Student: The site on Protein psiB from Sinorhizobium sp. BJ1 mixes greasy side chains with charged ones, along strands and loops. How does a helical minibinder cover the grease while satisfying the polar groups?

Target: MKNVAYLLDPETTLFRTVEIADGIGLAPIFSLLGCRLVQMIRFDDSHILFLDEDGLRDGITAFTVFDSYPQPLGGKIVLIRGDGSDPLFSPSIKIEAAAVHFQCCRPVLDPVFVTADDVTPKGLILAGGLADLKVRIERRPPMLLDGRHDVYRNHGKGLNS

Starting binder: RRYFRRRGREDGGEEEDDDETDEDYERRVREIVDEIEEFLDELDLSSPENVMKAMQFAVDQMILKVGVYDDDDLQDVLRRVFRRIIRRLRQ

Tutor: We can examine that through changes to the binder, comparing each mutant with the parent, the best design so far. All structures and binding effects here are computed, not measured.

Student: What about Arg6→His, Arg7→Leu and Gln56→Leu? The loop arginines have no lasting target contact, while Gln56 in helix 2 rests on target Leu109.

Tutor: Computed binding goes down. Leu56 keeps that contact and Leu7 grazes target Gln71, but the binder repositions, and its Val51 loses target Leu126. No single change can be blamed.

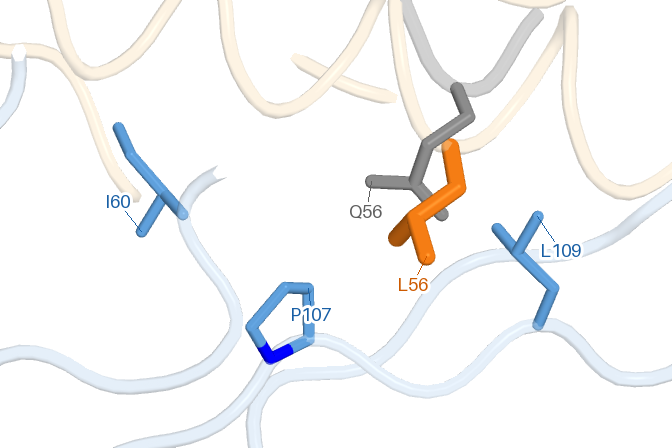
Gln56→Leu near target Ile60, Pro107 and Leu109, with the old side chain gray, the new one orange and the target blue. These views use one predicted model apiece and draw its polar contacts as dashes; the text goes by what most predictions agree on, which may be fewer bonds.

Student: And Arg6→Asn alone, at that unengaged loop position?

Tutor: Computed binding holds steady, so the parent stays. Asn6 finds no partner either.

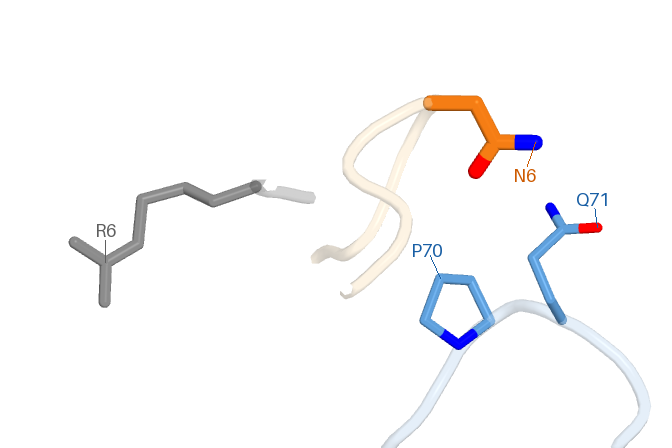
Arg6→Asn with target Pro70 and Gln71, the old binder overlaid on the new pose.

Student: Take Arg7→Lys, Gly8→Ser and Phe57→Tyr. The loop pair is unengaged, and Phe57 in helix 2 brushes target Asp58.

Tutor: There is no real difference in computed binding. None of the replacements holds the target, so that light touch seems dispensable.

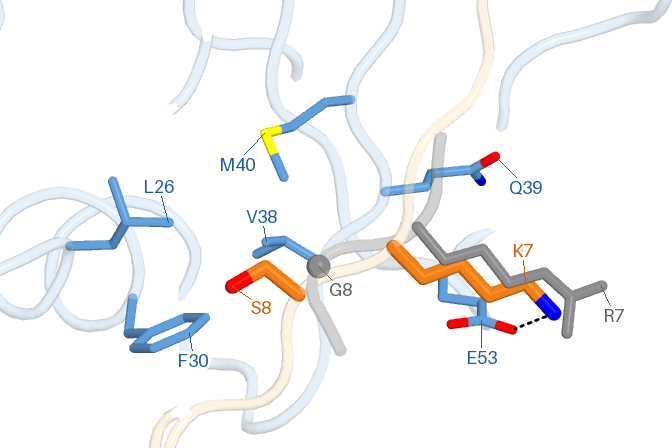
Arg7→Lys and Gly8→Ser with target residues including Leu26, Phe30 and Met40.

Student: What does Val59→Tyr do? This helix 2 valine lightly meets target Pro107, Leu109 and Val135.

Tutor: Computed binding falls steeply, and the binder cannot be placed reliably. A large ring may be hard to accommodate with the surrounding residues unchanged.

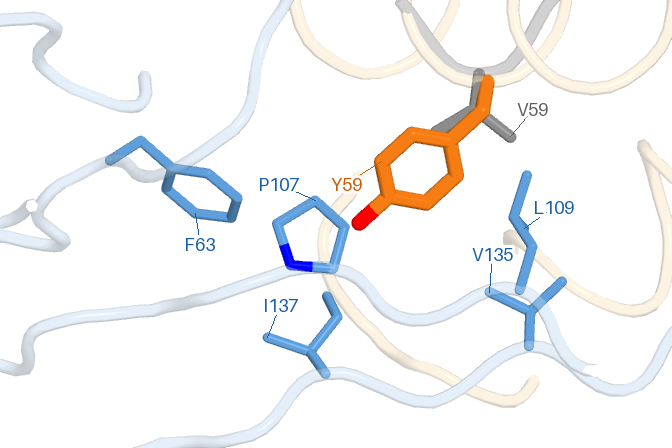
Val59→Tyr among target Pro107, Leu109 and Val135.

Student: How about Phe82→Lys in helix 3, where the ring lies against target Ala131 and Asp132?

Tutor: Computed binding goes up, making this the new parent. Lys82 forms a salt bridge with target Asp132, hydrogen-bonds to the Ala131 backbone and leans on Leu126. Lysine probably suits this mixed patch because its carbon chain covers grease while its tip answers the acid.

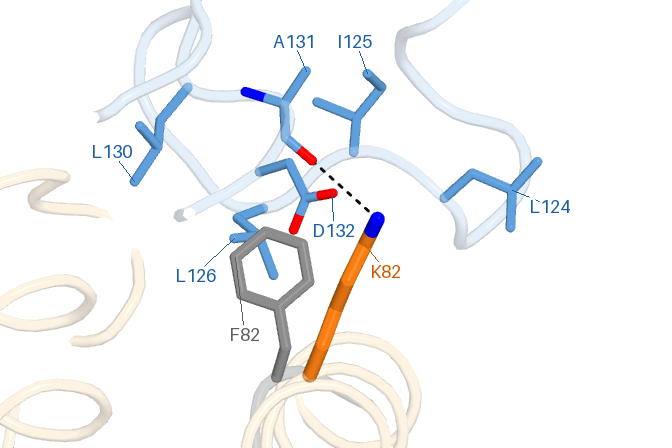
Phe82→Lys beside target Leu126, Ala131 and Asp132.

Student: Loop residue Ser46 skims target Ala127 and Gly128. What of Ser46→Phe?

Tutor: It leaves computed binding about level. The ring only skims the same residues, apparently finding no pocket.

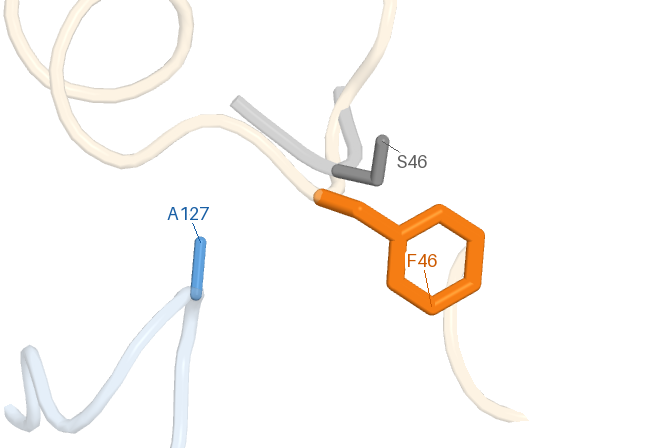
Ser46→Phe near target Ala127.

Student: And Leu64→Ser, where helix 2 meets target Leu56?

Tutor: Computed binding hardly moves, and the parent keeps leucine. Serine still reaches target Leu56, suggesting leucine's extra bulk contributes little.

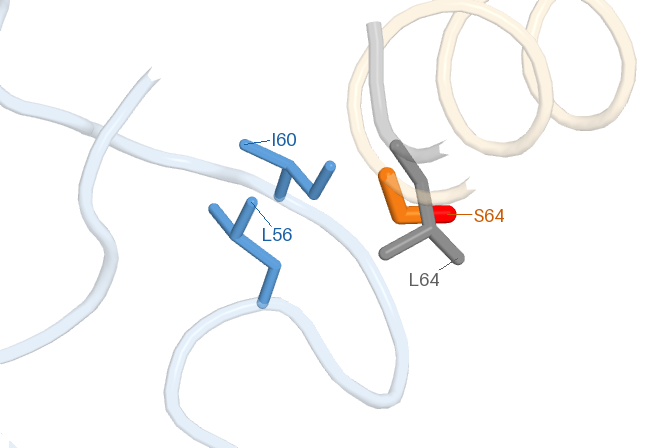
Leu64→Ser beside target Leu56 and Ile60.

Student: Ile85 in helix 3 sits against target Leu126. What follows from Ile85→Asp?

Tutor: A large drop in computed binding. Asp85 loses the contact, the binder settles differently, and its Pro48 leaves target Ala127, Gly128 and Leu130. A carboxylate is costly to strip of water, which likely makes it a poor neighbor for leucine.

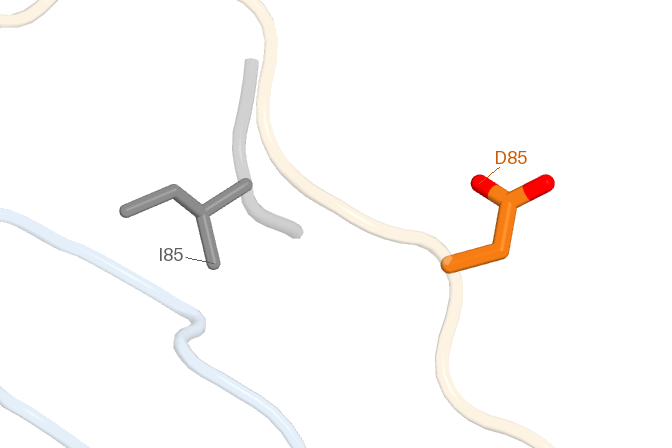
Ile85→Asp, with the old binder overlaid on the new pose and no target residue close enough to draw.

Student: Consider Gln75→Ile in helix 3. The glutamine hydrogen-bonds to the backbone of target Leu133 and Val135, and contacts Lys134.

Tutor: Down goes computed binding, a long way, with no trustworthy placement left. Isoleucine's side chain cannot hydrogen-bond, so the likely loss is the amide's grip on that strand.

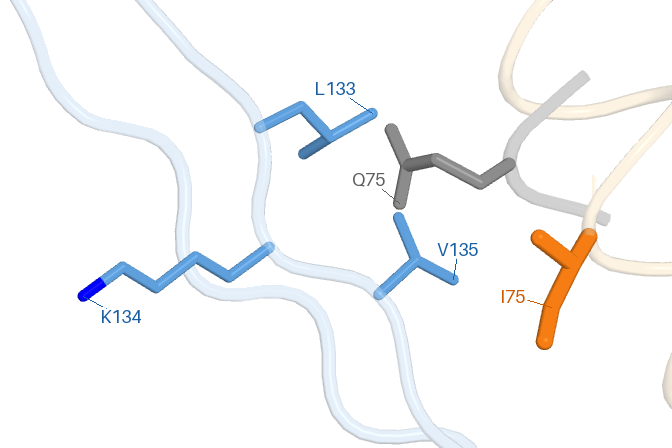
Gln75→Ile beside target Leu133, Lys134 and Val135.

Student: What if Leu74→Trp, Gln75→Glu and Ile86→Thr come together in helix 3? Besides Gln75's strand bonds, Leu74 covers target Val135 and Ile137, and Ile86 meets Gly123, Leu124 and Leu126.

Tutor: Computed binding drops sharply. In an altered pose, Trp74 retains only target Ile137, Glu75 disengages, and Thr86 trades its packing for a hydrogen bond to the target's Gly123 backbone. Glutamate lacks the amide's hydrogen donor, which may matter, but any of the three could contribute.

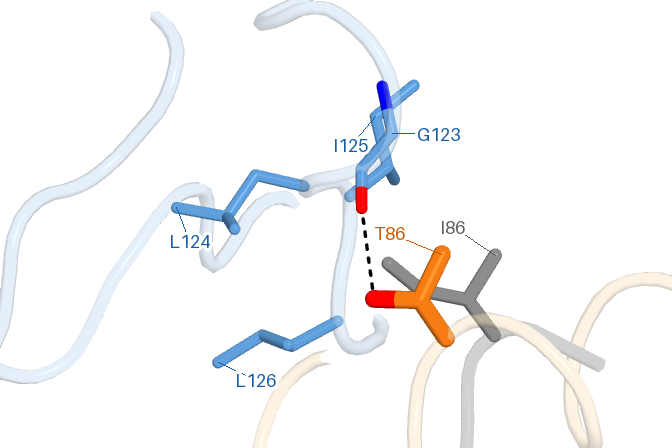
Ile86→Thr near target Gly123, Leu124 and Leu126.

Student: How do Phe39→Leu, Gln56→Arg and Leu64→Tyr fare? Phe39 in helix 1 is unengaged, while the others touch target Leu109 and Leu56, respectively.

Tutor: They raise computed binding, and all three enter the parent. Arg56 keeps target Leu109 and hydrogen-bonds to the Ile60 backbone. Tyr64 spans target Leu56 and Arg57, while Leu39 makes no contact. Longer reach plausibly helps, though the credit cannot be divided.

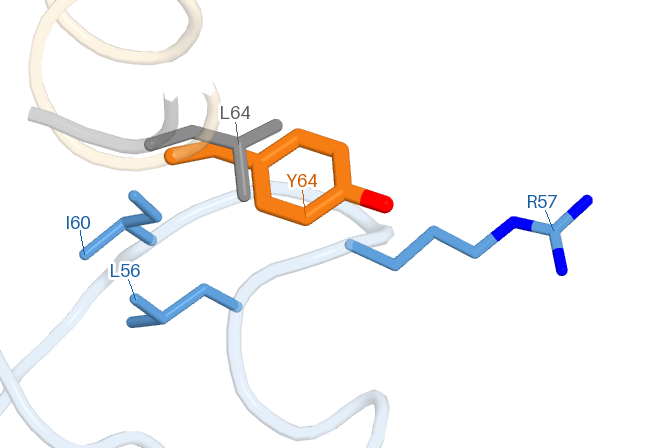
Leu64→Tyr beside target Leu56, Arg57 and Ile60.

Student: What about Lys82→Arg, where lysine engages target Leu126, Ala131 and Asp132?

Tutor: Computed binding is essentially unchanged, so lysine stays. Arginine loses the packing but preserves the salt bridge and backbone bond, suggesting those polar links matter most.

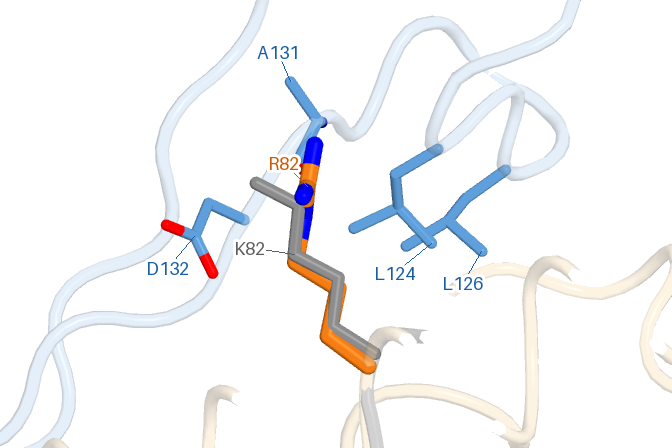
Lys82→Arg near target Leu126, Ala131 and Asp132.

Student: Take Asp70→Trp, Ile86→Ala and Leu89→Phe. Loop residue Asp70 is unengaged; in helix 3, Ile86 contacts target Leu124 and Leu126, and Leu89 contacts Leu126.

Tutor: This mutant sends computed binding far down. Trp70 just brushes target Arg139, Phe89 keeps Leu126, and Ala86 loses both leucines. Binder Arg56 and Gln75 each lose a hydrogen bond too. Uncovering the leucines is one plausible cause.

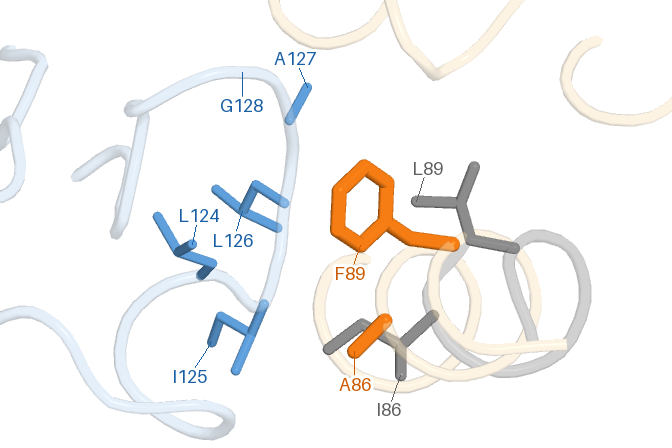
Leu89→Phe and Ile86→Ala near target Leu124 and Leu126.

Student: And Met55→Tyr, Val59→Tyr and Gly67→Trp? In helix 2, Met55 touches target Leu133 and Val59 now touches Val135. Loop residue Gly67 grazes target Pro70, Gln71 and Pro72.

Tutor: Computed binding declines. Both tyrosines reach target Leu109, and Trp67 lies against all three of its neighbors. Yet binder Arg56 loses target Leu109, and Gln75 loses its bond to Leu133. Tyr59 can be accommodated in this setting, but the added rings may displace useful contacts.

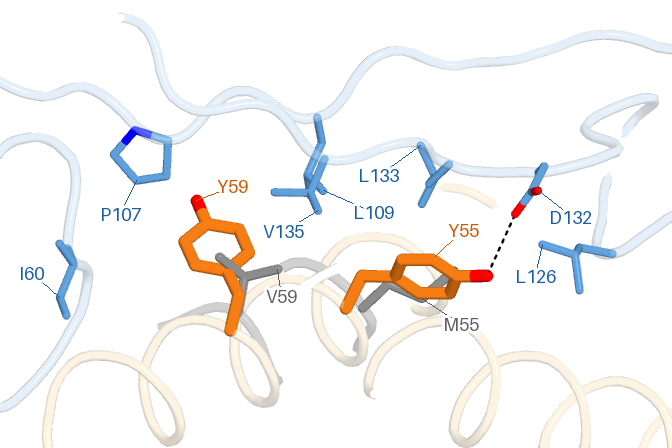
Met55→Tyr and Val59→Tyr near target Pro107, Leu109 and Leu133.

Student: What of Leu45→His, Leu74→Phe and Ile86→Leu? Loop residue Leu45 skims target Ala127, Leu74 covers Val135 and Ile137, and Ile86 covers Leu124 and Leu126.

Tutor: The fall in computed binding is large. His45 and Phe74 keep the old contacts, but Leu86 loses its partners as the binder moves. Shape may matter at 86 as well as greasiness, though that position never changes alone.

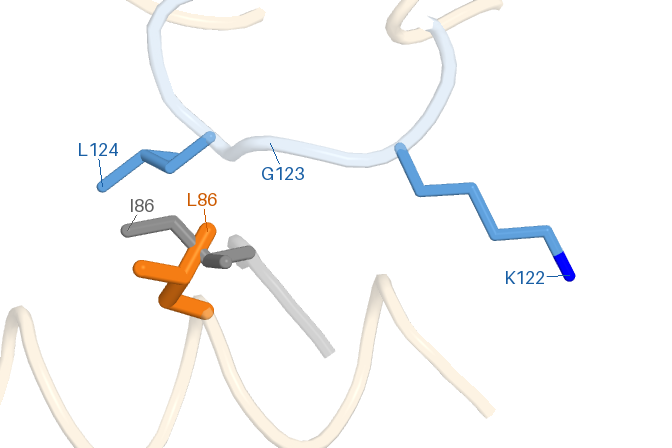
Ile86→Leu near target Lys122, Gly123 and Leu124, the old binder overlaid on the new pose.

Student: Leu40 in helix 1 has no target partner. What does Leu40→Phe do?

Tutor: Computed binding stays much the same, as does the parent. The ring is also outside the interface.

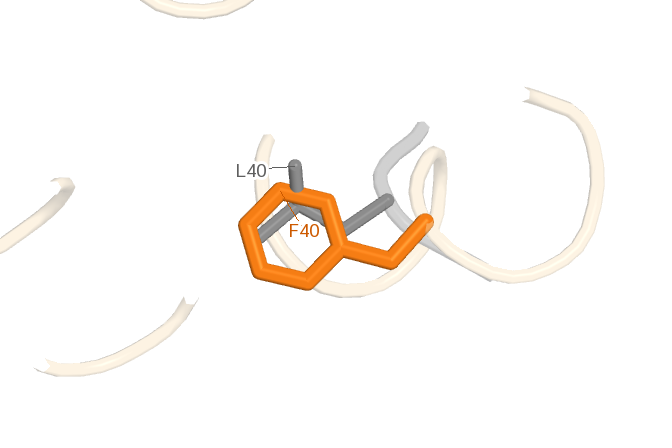
Leu40→Phe, with no target residue near enough to draw.

Student: How about Asp24→Glu, Met52→Tyr and Asp71→Glu? Asp24 in helix 1 is unengaged, and Met52 in helix 2 touches target Leu133. Asp71 in helix 3 meets target Arg136 and hydrogen-bonds to the Ile137 backbone.

Tutor: Up goes computed binding, and the parent takes all three. Tyr52 covers target Leu109 as well as Leu133. Glu71 keeps its links and adds packing against Ile137, while Glu24 remains unengaged. Binder Arg56 also gains a bond to the target's Pro107 backbone. Wider coverage with the strand bond intact may explain the joint gain.

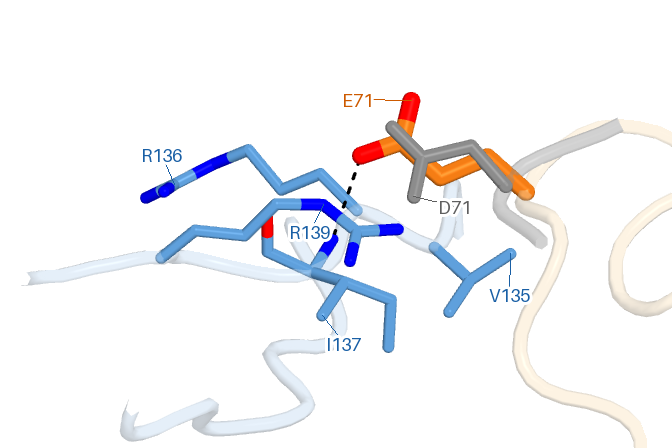
Asp71→Glu beside target Arg136 and Ile137.

Student: And Arg5→His, Tyr64→Phe and Glu71→Trp? Loop residue Arg5 is unengaged, Tyr64 spans target Leu56 and Arg57, and Glu71 holds Arg136 and Ile137.

Tutor: Computed binding plunges. His5 touches nothing steadily, Phe64 exchanges target Arg57 for Ile60, and Trp71 merely grazes Val135. The lost strand bond at 71 is a likely contributor, though it is not isolated.

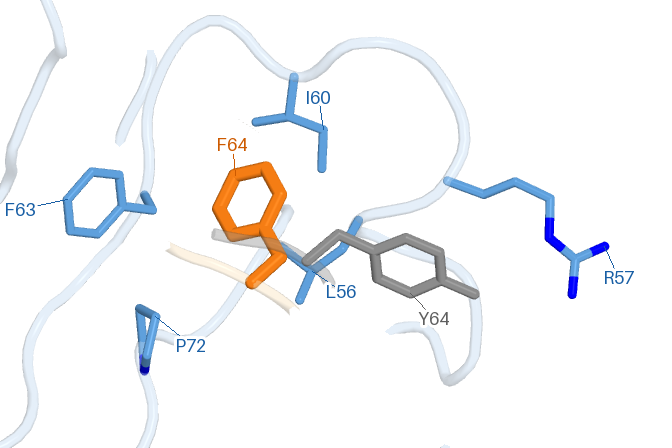
Tyr64→Phe near target Leu56, Arg57 and Ile60.

Student: Which design comes out best overall?

Tutor: The one carrying Asp24→Glu, Phe39→Leu, Met52→Tyr, Gln56→Arg, Leu64→Tyr, Asp71→Glu and Phe82→Lys. Its computed binding is far above the start, with a confidently predicted interface.

Final binder: RRYFRRRGREDGGEEEDDDETDEEYERRVREIVDEIEELLDELDLSSPENVYKAMRFAVDQMIYKVGVYDEDDLQDVLRRVKRRIIRRLRQ

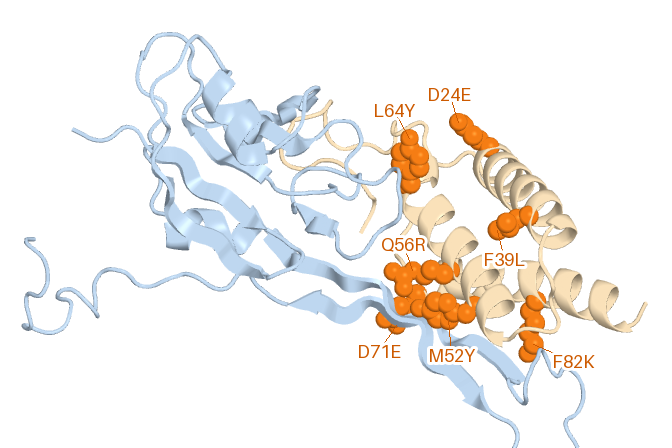
The whole final complex, with the target pale blue, the binder pale orange and changed side chains as orange spheres.

Student: So what does this target want?

Tutor: The predictions favor hydrophobic coverage pinned by polar links, mainly from helices 2 and 3. Binder position 82 favors a positive side chain facing target Asp132. Gln75's amide and an acid at 71 hold the target's strand backbone. Ile85, Ile86 and Leu89 cover the patch around target Leu126, while Val59, Leu74 and Leu78 cover Val135. Tyr52, Arg56 and Tyr64 extend the interface, though each is favored only as part of a group.

The predictions argue against an acid at 85, a hydrophobic replacement at 75 and tyrosine at 59. Less certainly, they discourage replacing Ile86 or putting large rings at 71 and 74. Changes confined to positions with little target contact offer no predicted gain.